Designing a minibinder against a Streptomyces GerMN domain-containing protein

Let's begin with a phenylalanine. It sits in a loop of our target, a GerMN domain-containing protein from Streptomyces, and offers a binder a broad, nonpolar ring. Around it lie an isoleucine, a tyrosine, loop backbone available for hydrogen bonding, and several arginines.

Here is the target: MRRPTALALLLAAALTACGIDDTGPDPAGPAASGMPRAHDRSAPAVHVYFYSATGLERVSRLYRGPDARQRAIDELVRGPDAAERARGLISFVPATGAGPTLTVDAHGTADLYLPPTWTPGRTALRQLVCTAADGSRTTKVRLHPPADGPPTTERCTR

And here is our starting minibinder, 65 residues long: SLEEAYEKAKKQVPKDAEKMAEAYLKRYGDELTEEEFKILVDSGLDAVEIRFKIAKKAYEALKAQ

Structure prediction before any mutation:
Amino acid sequence: MRRPTALALLLAAALTACGIDDTGPDPAGPAASGMPRAHDRSAPAVHVYFYSATGLERVSRLYRGPDARQRAIDELVRGPDAAERARGLISFVPATGAGPTLTVDAHGTADLYLPPTWTPGRTALRQLVCTAADGSRTTKVRLHPPADGPPTTERCTR
Amino acid sequence: SLEEAYEKAKKQVPKDAEKMAEAYLKRYGDELTEEEFKILVDSGLDAVEIRFKIAKKAYEALKAQ
Repeated sequence: MRRPTALALLLAAALTACGIDDTGPDPAGPAASGMPRAHDRSAPAVHVYFYSATGLERVSRLYRGPDARQRAIDELVRGPDAAERARGLISFVPATGAGPTLTVDAHGTADLYLPPTWTPGRTALRQLVCTAADGSRTTKVRLHPPADGPPTTERCTR
Repeated sequence: SLEEAYEKAKKQVPKDAEKMAEAYLKRYGDELTEEEFKILVDSGLDAVEIRFKIAKKAYEALKAQ
């Protein structure tokens, strides 16, 4: 189909298919077609949390190397990629400078060390904690403040 | 015409970005710091511009035929 009408539909579909207006979860869109996930089960991934119109959403990033939990934090700081941003995914975590450092102890407790210049709000902290906990609502995340001070214990709330 | 549809879409980009930012502010705005507010605004602009770039690429491909 080489008619101008076909292109006009493609242009309109590209702009509207992203669901800019009043879009909550997109149950009628490509998200429903994501049900076939069998091929994704074997791919190693880390999980990062970004905001959508309906709240925190888990994003998977392919990664097969060491220190996967630190890699997830690094990917969070890097932010959503172009396809994720076009879907409306947003990060409130600053994408500048050195990022947080994460260590995980033998009991599964995560220690997250914020850079000295960070003063993240509640929304950014929720992303950090959920990413550090790999989405677990029961994993303890000890949040170490930028200045010397006692850590706070947090848990992922979505 | 194809050119008219393209020019209309191009002119709509700032308005669509503003609408997206307003929708997210309504949901998250009470929790945002000043720095996070700037990130939200920049993210809305970026999302709409990426969508437009996809459409522009398709337009240019058809013109090159």

All the structures and binding effects here are model predictions, and experiments might show something different.

The binder is a pair of helices joined by a loop. From the first helix, its Tyr24 and Tyr28 hydrogen-bond to target backbone. Its Leu32, Glu36 and Ile39 gather around that phenylalanine, target Phe92, while its Glu31 and Asp46 pair with target arginines. A script chooses the mutations, and we compare each variant with the best design so far, which I'll call the reference.

1. We start with G44M, in the second helix, and predicted affinity increases. Glycine has no side chain and makes no lasting contact here, whereas methionine reaches target Gly88, which binder Met20 now leaves. A flexible, nonpolar chain probably suits this exposed backbone, and methionine also favors a helix more than glycine does. This variant becomes the reference.

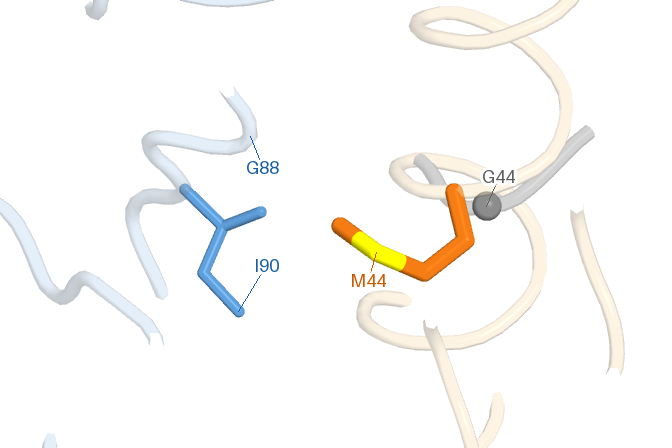
G44M beside target Gly88 and Ile90, with the old side chain in gray, the new one in orange and target residues in blue. These views use one predicted model apiece and draw its polar contacts as dashes; the description keeps to bonds found in a majority of the models.

2. Y6Q+S43L is far less likely to bind, by the model. In the reference, binder Tyr6 has no consistent partner, and binder Ser43 rests against target Ile90. The variant cannot be placed reliably, so we have no new contacts to read. Leucine may crowd the isoleucine, but we cannot separate the two mutations, and we keep neither.

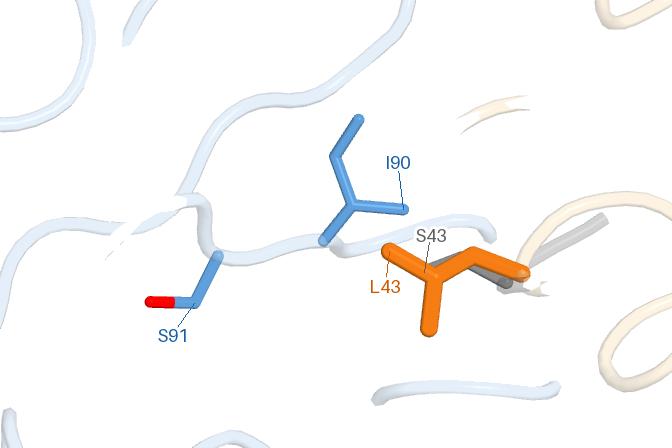
S43L with target Ile90 and Ser91.

3. With K8E, predicted affinity stays about level. This reverses a charge early in the first helix, where neither lysine nor glutamate holds on to the target, which is presumably why it matters so little. The reference keeps Lys8.

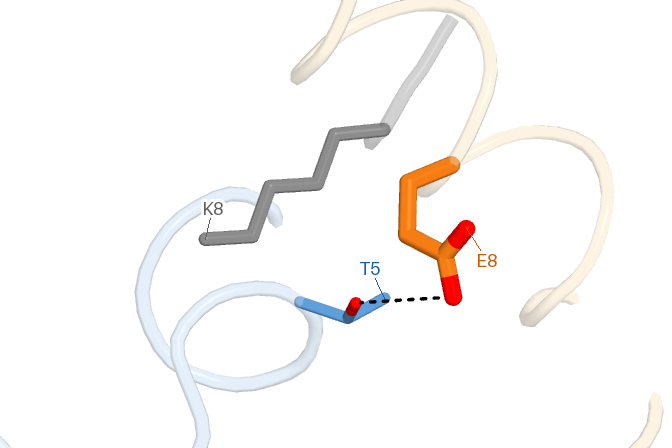
K8E with target Thr5.

4. Next is Y59F, which is expected to bind about as well as the reference. It removes a hydroxyl near the end of the second helix. The binder settles differently, but neither ring steadily engages the target, and we stay with tyrosine.

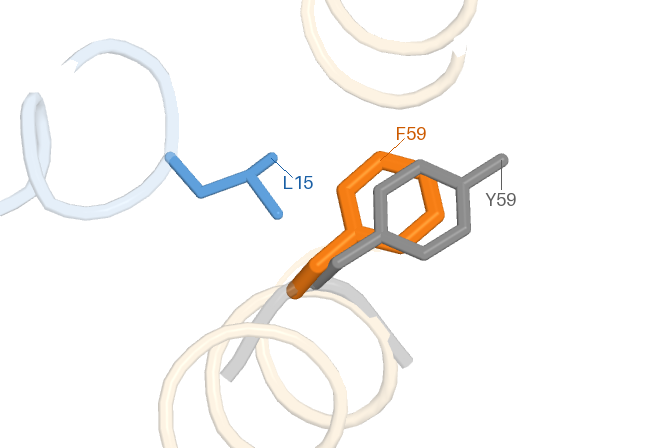
Y59F near target Leu15, with the old binder overlaid on the new pose.

5. D30E leaves predicted binding essentially unchanged. Late in the first helix, the side chain grows by a methylene and keeps its negative charge. It finds no regular partner at either length, so binder Asp30 remains.

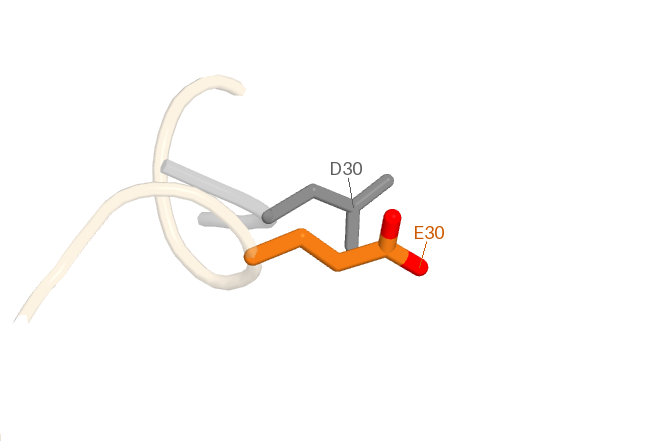
D30E, with no target residue close enough to draw.

6. Now take I54Q, in the second helix: predicted affinity rises sharply. The isoleucine has no stable contact, and the glutamine only grazes target Ala86. The binder repositions, its Met20 meeting target Arg87 and Gly88 while its Tyr24 loses a hydrogen bond to the backbone of target Ala53. The glutamine's own contact hardly explains so large a gain, which may come from the new seating. This is our new reference.

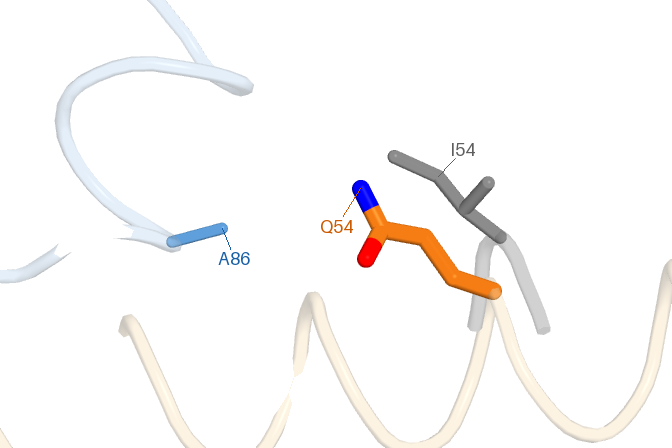
I54Q beside target Ala86, with the old binder superimposed on the new pose.

7. R27L is predicted to diminish binding. Arg27, in the binder's first helix, lies along target Thr54 and Gly55, and leucine keeps only the threonine. The binder moves, and its Glu31 gains a salt bridge to target Arg122, without making up the loss. Arginine's long, polar-tipped chain may follow this turn better than a short, branched one, and we retain it.

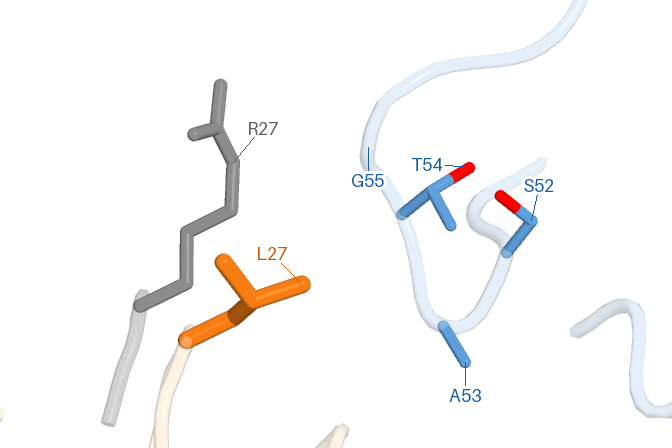
R27L with target Ser52, Ala53, Thr54 and Gly55.

8. With M20A, also in the first helix, predicted affinity falls steeply. Methionine covers target Arg87 and Gly88, while alanine just brushes target Ala53. As the binder shifts, its Met44 also loses target Gly88. I read this as the two methionines covering that loop together, a job for which a methyl group is too short. Binder Met20 stays.

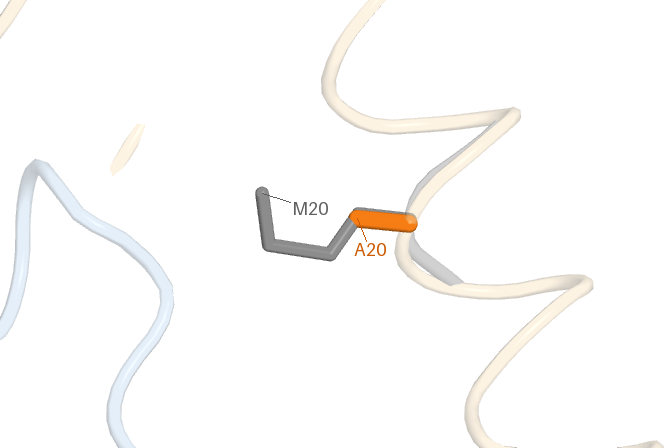
M20A, with the old binder overlaid on the new pose and no target residue near enough to draw.

9. V48I+I50W is expected to be a much weaker binder. Both positions are in the second helix, where Val48 has no steady contact and Ile50 nestles against target Ala82, Arg85 and Ala86. No trustworthy arrangement emerges for the variant. Tryptophan may be too bulky for that close fit against a target helix, although neither mutation is tested alone. We drop both.

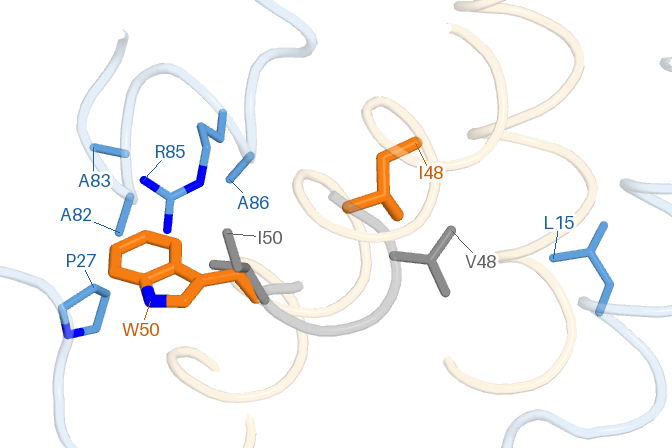
V48I+I50W laid onto the earlier design's pose, with target residues including Ala82, Arg85 and Ala86.

10. D30K makes little difference to predicted affinity. Lysine, like aspartate, forms no persistent contact. With both glutamate and lysine tolerated, this binder position looks indifferent to the sign of its charge. The reference is unchanged.

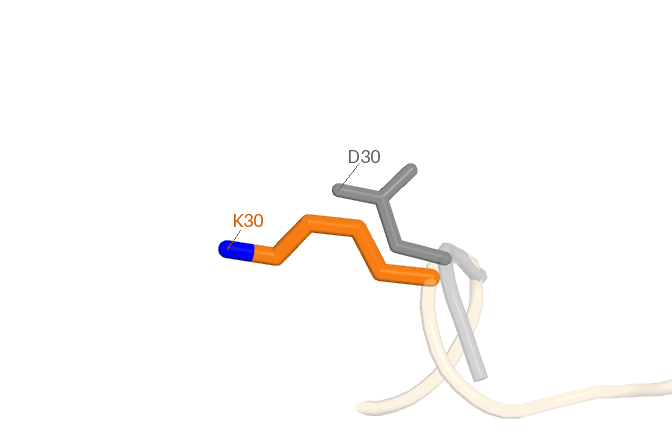
D30K, with the old binder superimposed on the new pose and no target residue within drawing range.

11. One position earlier comes G29D, and predicted affinity decreases. Glycine has no target partner, whereas aspartate makes a salt bridge and a backbone hydrogen bond with target Arg3. But the binder moves, and its Arg27 loses target Gly55. Perhaps glycine's flexibility helps the first helix turn into the loop, and that outweighs the added bonds. We keep glycine.

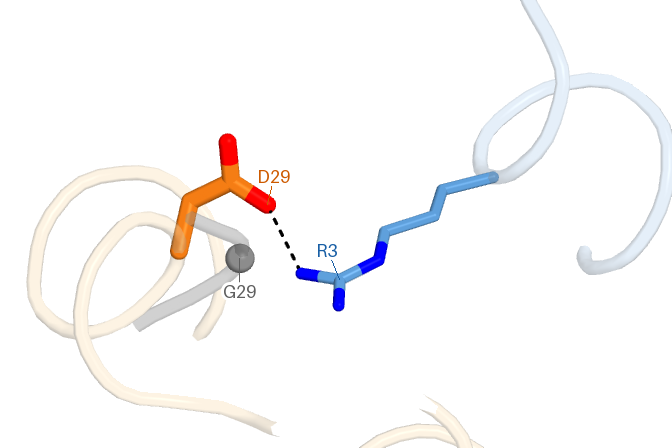
G29D with target Arg3.

12. Y24F+F37D is about as likely to bind as the reference, by the model. Binder Tyr24 hydrogen-bonds to the backbone of target Tyr51 and Gly88. Phenylalanine gives up those bonds and contact with target Ser52 and Ala53, but still lies against target Tyr51 and Ile90 and adds Phe92. Binder Tyr28 loses its backbone bonds too. Meanwhile, replacing the binder's unengaged Phe37 with aspartate creates salt bridges to target Arg2 and Arg3. Gains may offset losses, or the ring may matter more than its hydroxyl. Neither mutation is adopted.

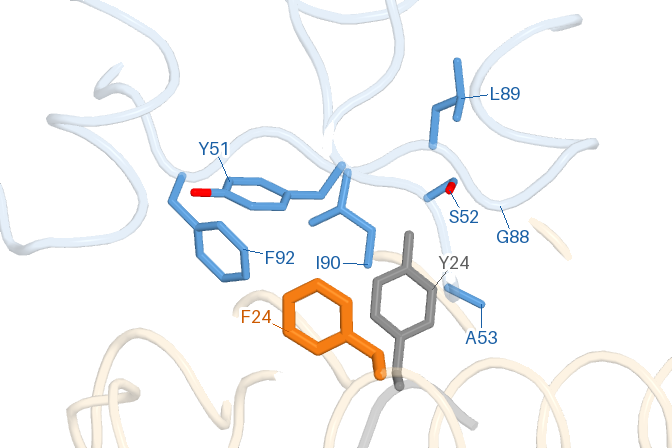
Y24F among target residues including Tyr51, Gly88, Ile90 and Phe92.

13. M44T+D46Y is predicted to diminish binding greatly. Binder Met44 spans target Gly88 and Ile90, while the shorter threonine scarcely reaches the isoleucine. Binder Asp46 forms a salt bridge with target Arg85, and tyrosine leans on that arginine without matching its charge. In the altered arrangement, binder Met20 also loses target Arg87 and Gly88. Either mutation could be responsible, or both, and the reference stands.

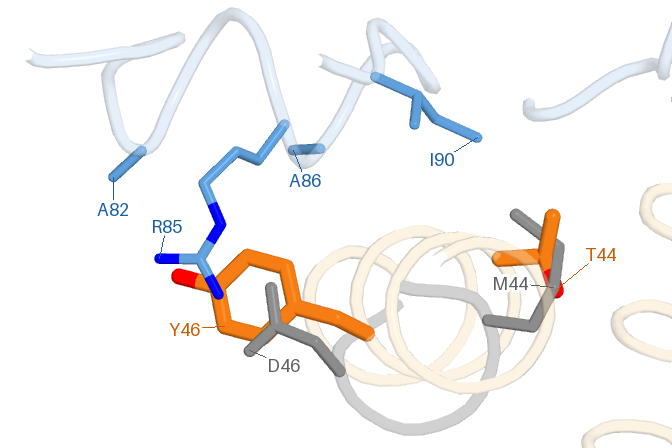
M44T+D46Y with target Ala82, Arg85, Ala86 and Ile90, the old binder overlaid on the new pose.

14. For D46A alone, predicted affinity falls. The salt bridge to target Arg85 disappears, alanine puts nothing in its place, and the other contacts hold. That gives us cleaner evidence that the charge pair contributes, so binder Asp46 stays.

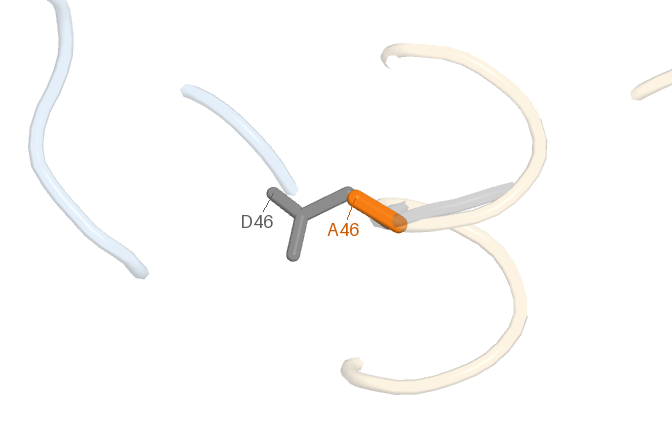
D46A, with the old binder laid over the new pose and no target residue close enough to show.

15. T33S+K56E has no appreciable effect on predicted binding. One mutation trims a methyl from the binder's loop, and the other reverses a charge in its second helix. The binder's placement changes, but neither position has a lasting target contact before or after. We carry neither forward.

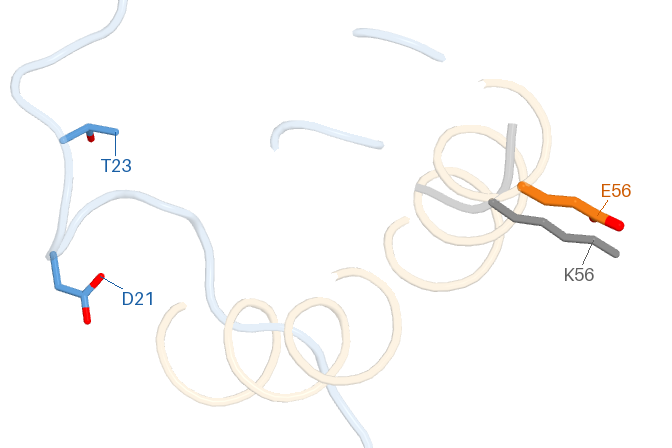
K56E with target Asp21 and Thr23.

16. L32F+A55L is predicted to boost binding. In the binder's loop, Leu32 touches target Phe92, and phenylalanine keeps that contact while extending to target Thr123. In the second helix, leucine reaches target Leu10, where alanine has no partner. The binder also resettles, bringing its Ala5, Tyr6 and Ala58 against target Ala6, Leu10 and Ala13, respectively. Both larger side chains plausibly bury more nonpolar surface, though we cannot divide the credit. The pair enters the reference.

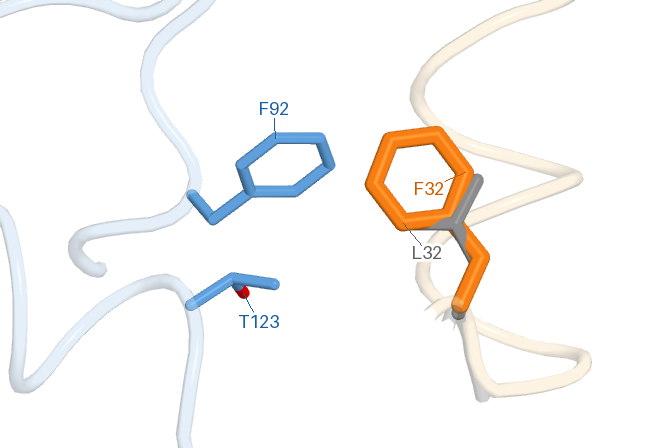
L32F with target Phe92 and Thr123, the old binder superimposed on the new pose.

17. With Q12N, predicted affinity holds roughly steady. Neither amide, at this position in the first helix, engages the target. The binder shifts, and its Ala5, Tyr6 and Gln54 lose their respective contacts with target Ala6, Leu10 and Cys18, which suggests that those contacts contribute little. Binder Gln12 is retained.

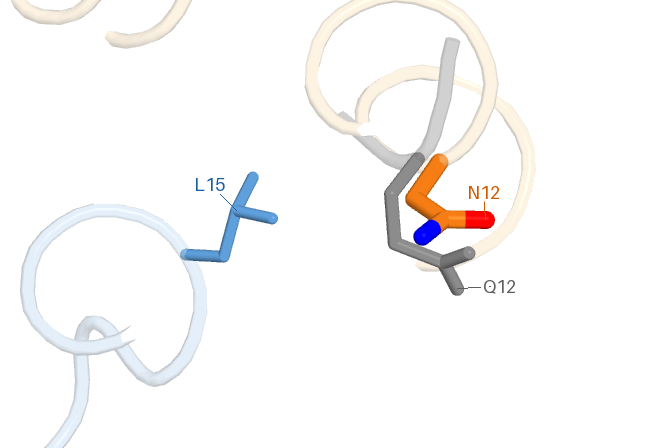
Q12N with target Leu15.

18. Y24V+L55Q brings a large decrease in predicted affinity. Binder Tyr24 fits among target Tyr51, Ser52, Ala53 and Ile90 and bonds to backbone, whereas valine only skims the serine and alanine. Glutamine gives up binder Leu55's contact with target Leu10. As the binder moves, its Tyr28 trades a backbone bond to target Ser52 for one to Leu56. Losing the ring is a plausible cause, since the earlier phenylalanine variant holds up, but both variants carry a second mutation. We keep the reference.

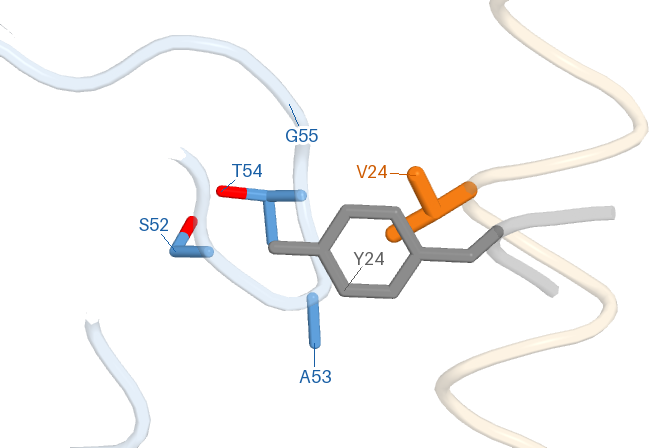
Y24V with target Ser52, Ala53, Thr54 and Gly55, the old binder overlaid on the new pose.

19. A58K is expected to bind much like the reference. Ala58, in the binder's second helix, sits against target Ala13 and Ala14, while lysine finds no stable contact. The binder shifts, and its Ala5, Tyr6 and Gln54 again lose their partners, so this part of the interface seems forgiving. We stay with alanine.

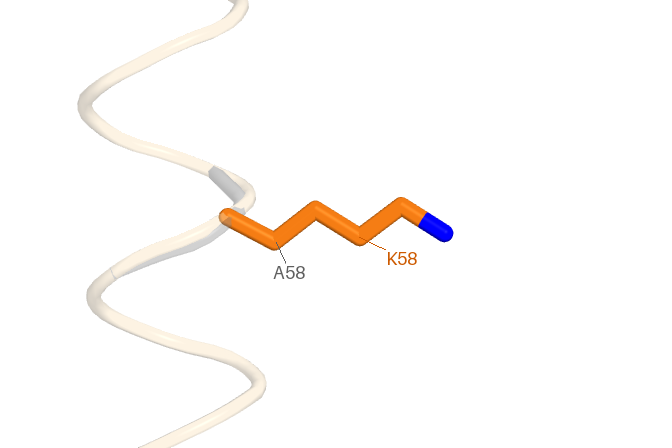
A58K, with the old binder laid over the new pose and no target residue near enough to show.

The best design overall is therefore variant 16, which carries L32F+G44M+I54Q+A55L. It is expected to be a far stronger binder than the starting design, and its interface is modelled with confidence.

Here is its sequence: SLEEAYEKAKKQVPKDAEKMAEAYLKRYGDEFTEEEFKILVDSMLDAVEIRFKQLKKAYEALKAQ

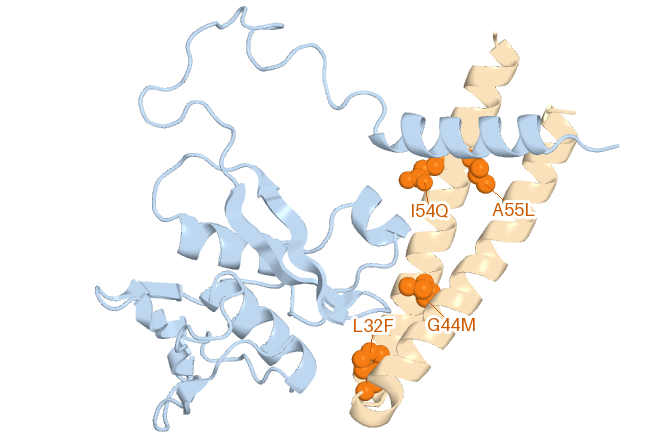
The whole final complex, with the target in pale blue, the binder in pale orange and the side chains that differ from the start as orange spheres.

So what does this target want from a binder? The predictions favor good coverage of its loops. That means an aromatic ring at binder position 24, against target Tyr51 and Ile90, and long, flexible methionines at binder positions 20 and 44, over target Gly88. Along target Thr54 and Gly55, they prefer arginine to leucine at binder position 27, and opposite target Arg85 they favor an acidic side chain at binder position 46.

They also favor binder Phe32 and Leu55, tested only as a pair, against target Phe92 and Leu10. Glutamine is strongly preferred to isoleucine at binder position 54, possibly through how the whole binder sits. Binder Tyr28, Glu31, Glu36, Ile39 and Arg51 also line the interface, but no variant tests them.

The predictions argue against cutting the binder's Met20 or Asp46 down to alanine, or replacing its Gly29 with aspartate. More tentatively, because the evidence comes from paired mutations, they argue against removing the ring at binder position 24 or adding bulk at positions 43 and 50. Changing charges that make no target contact, as at binder positions 8, 30 and 56, is predicted to do very little.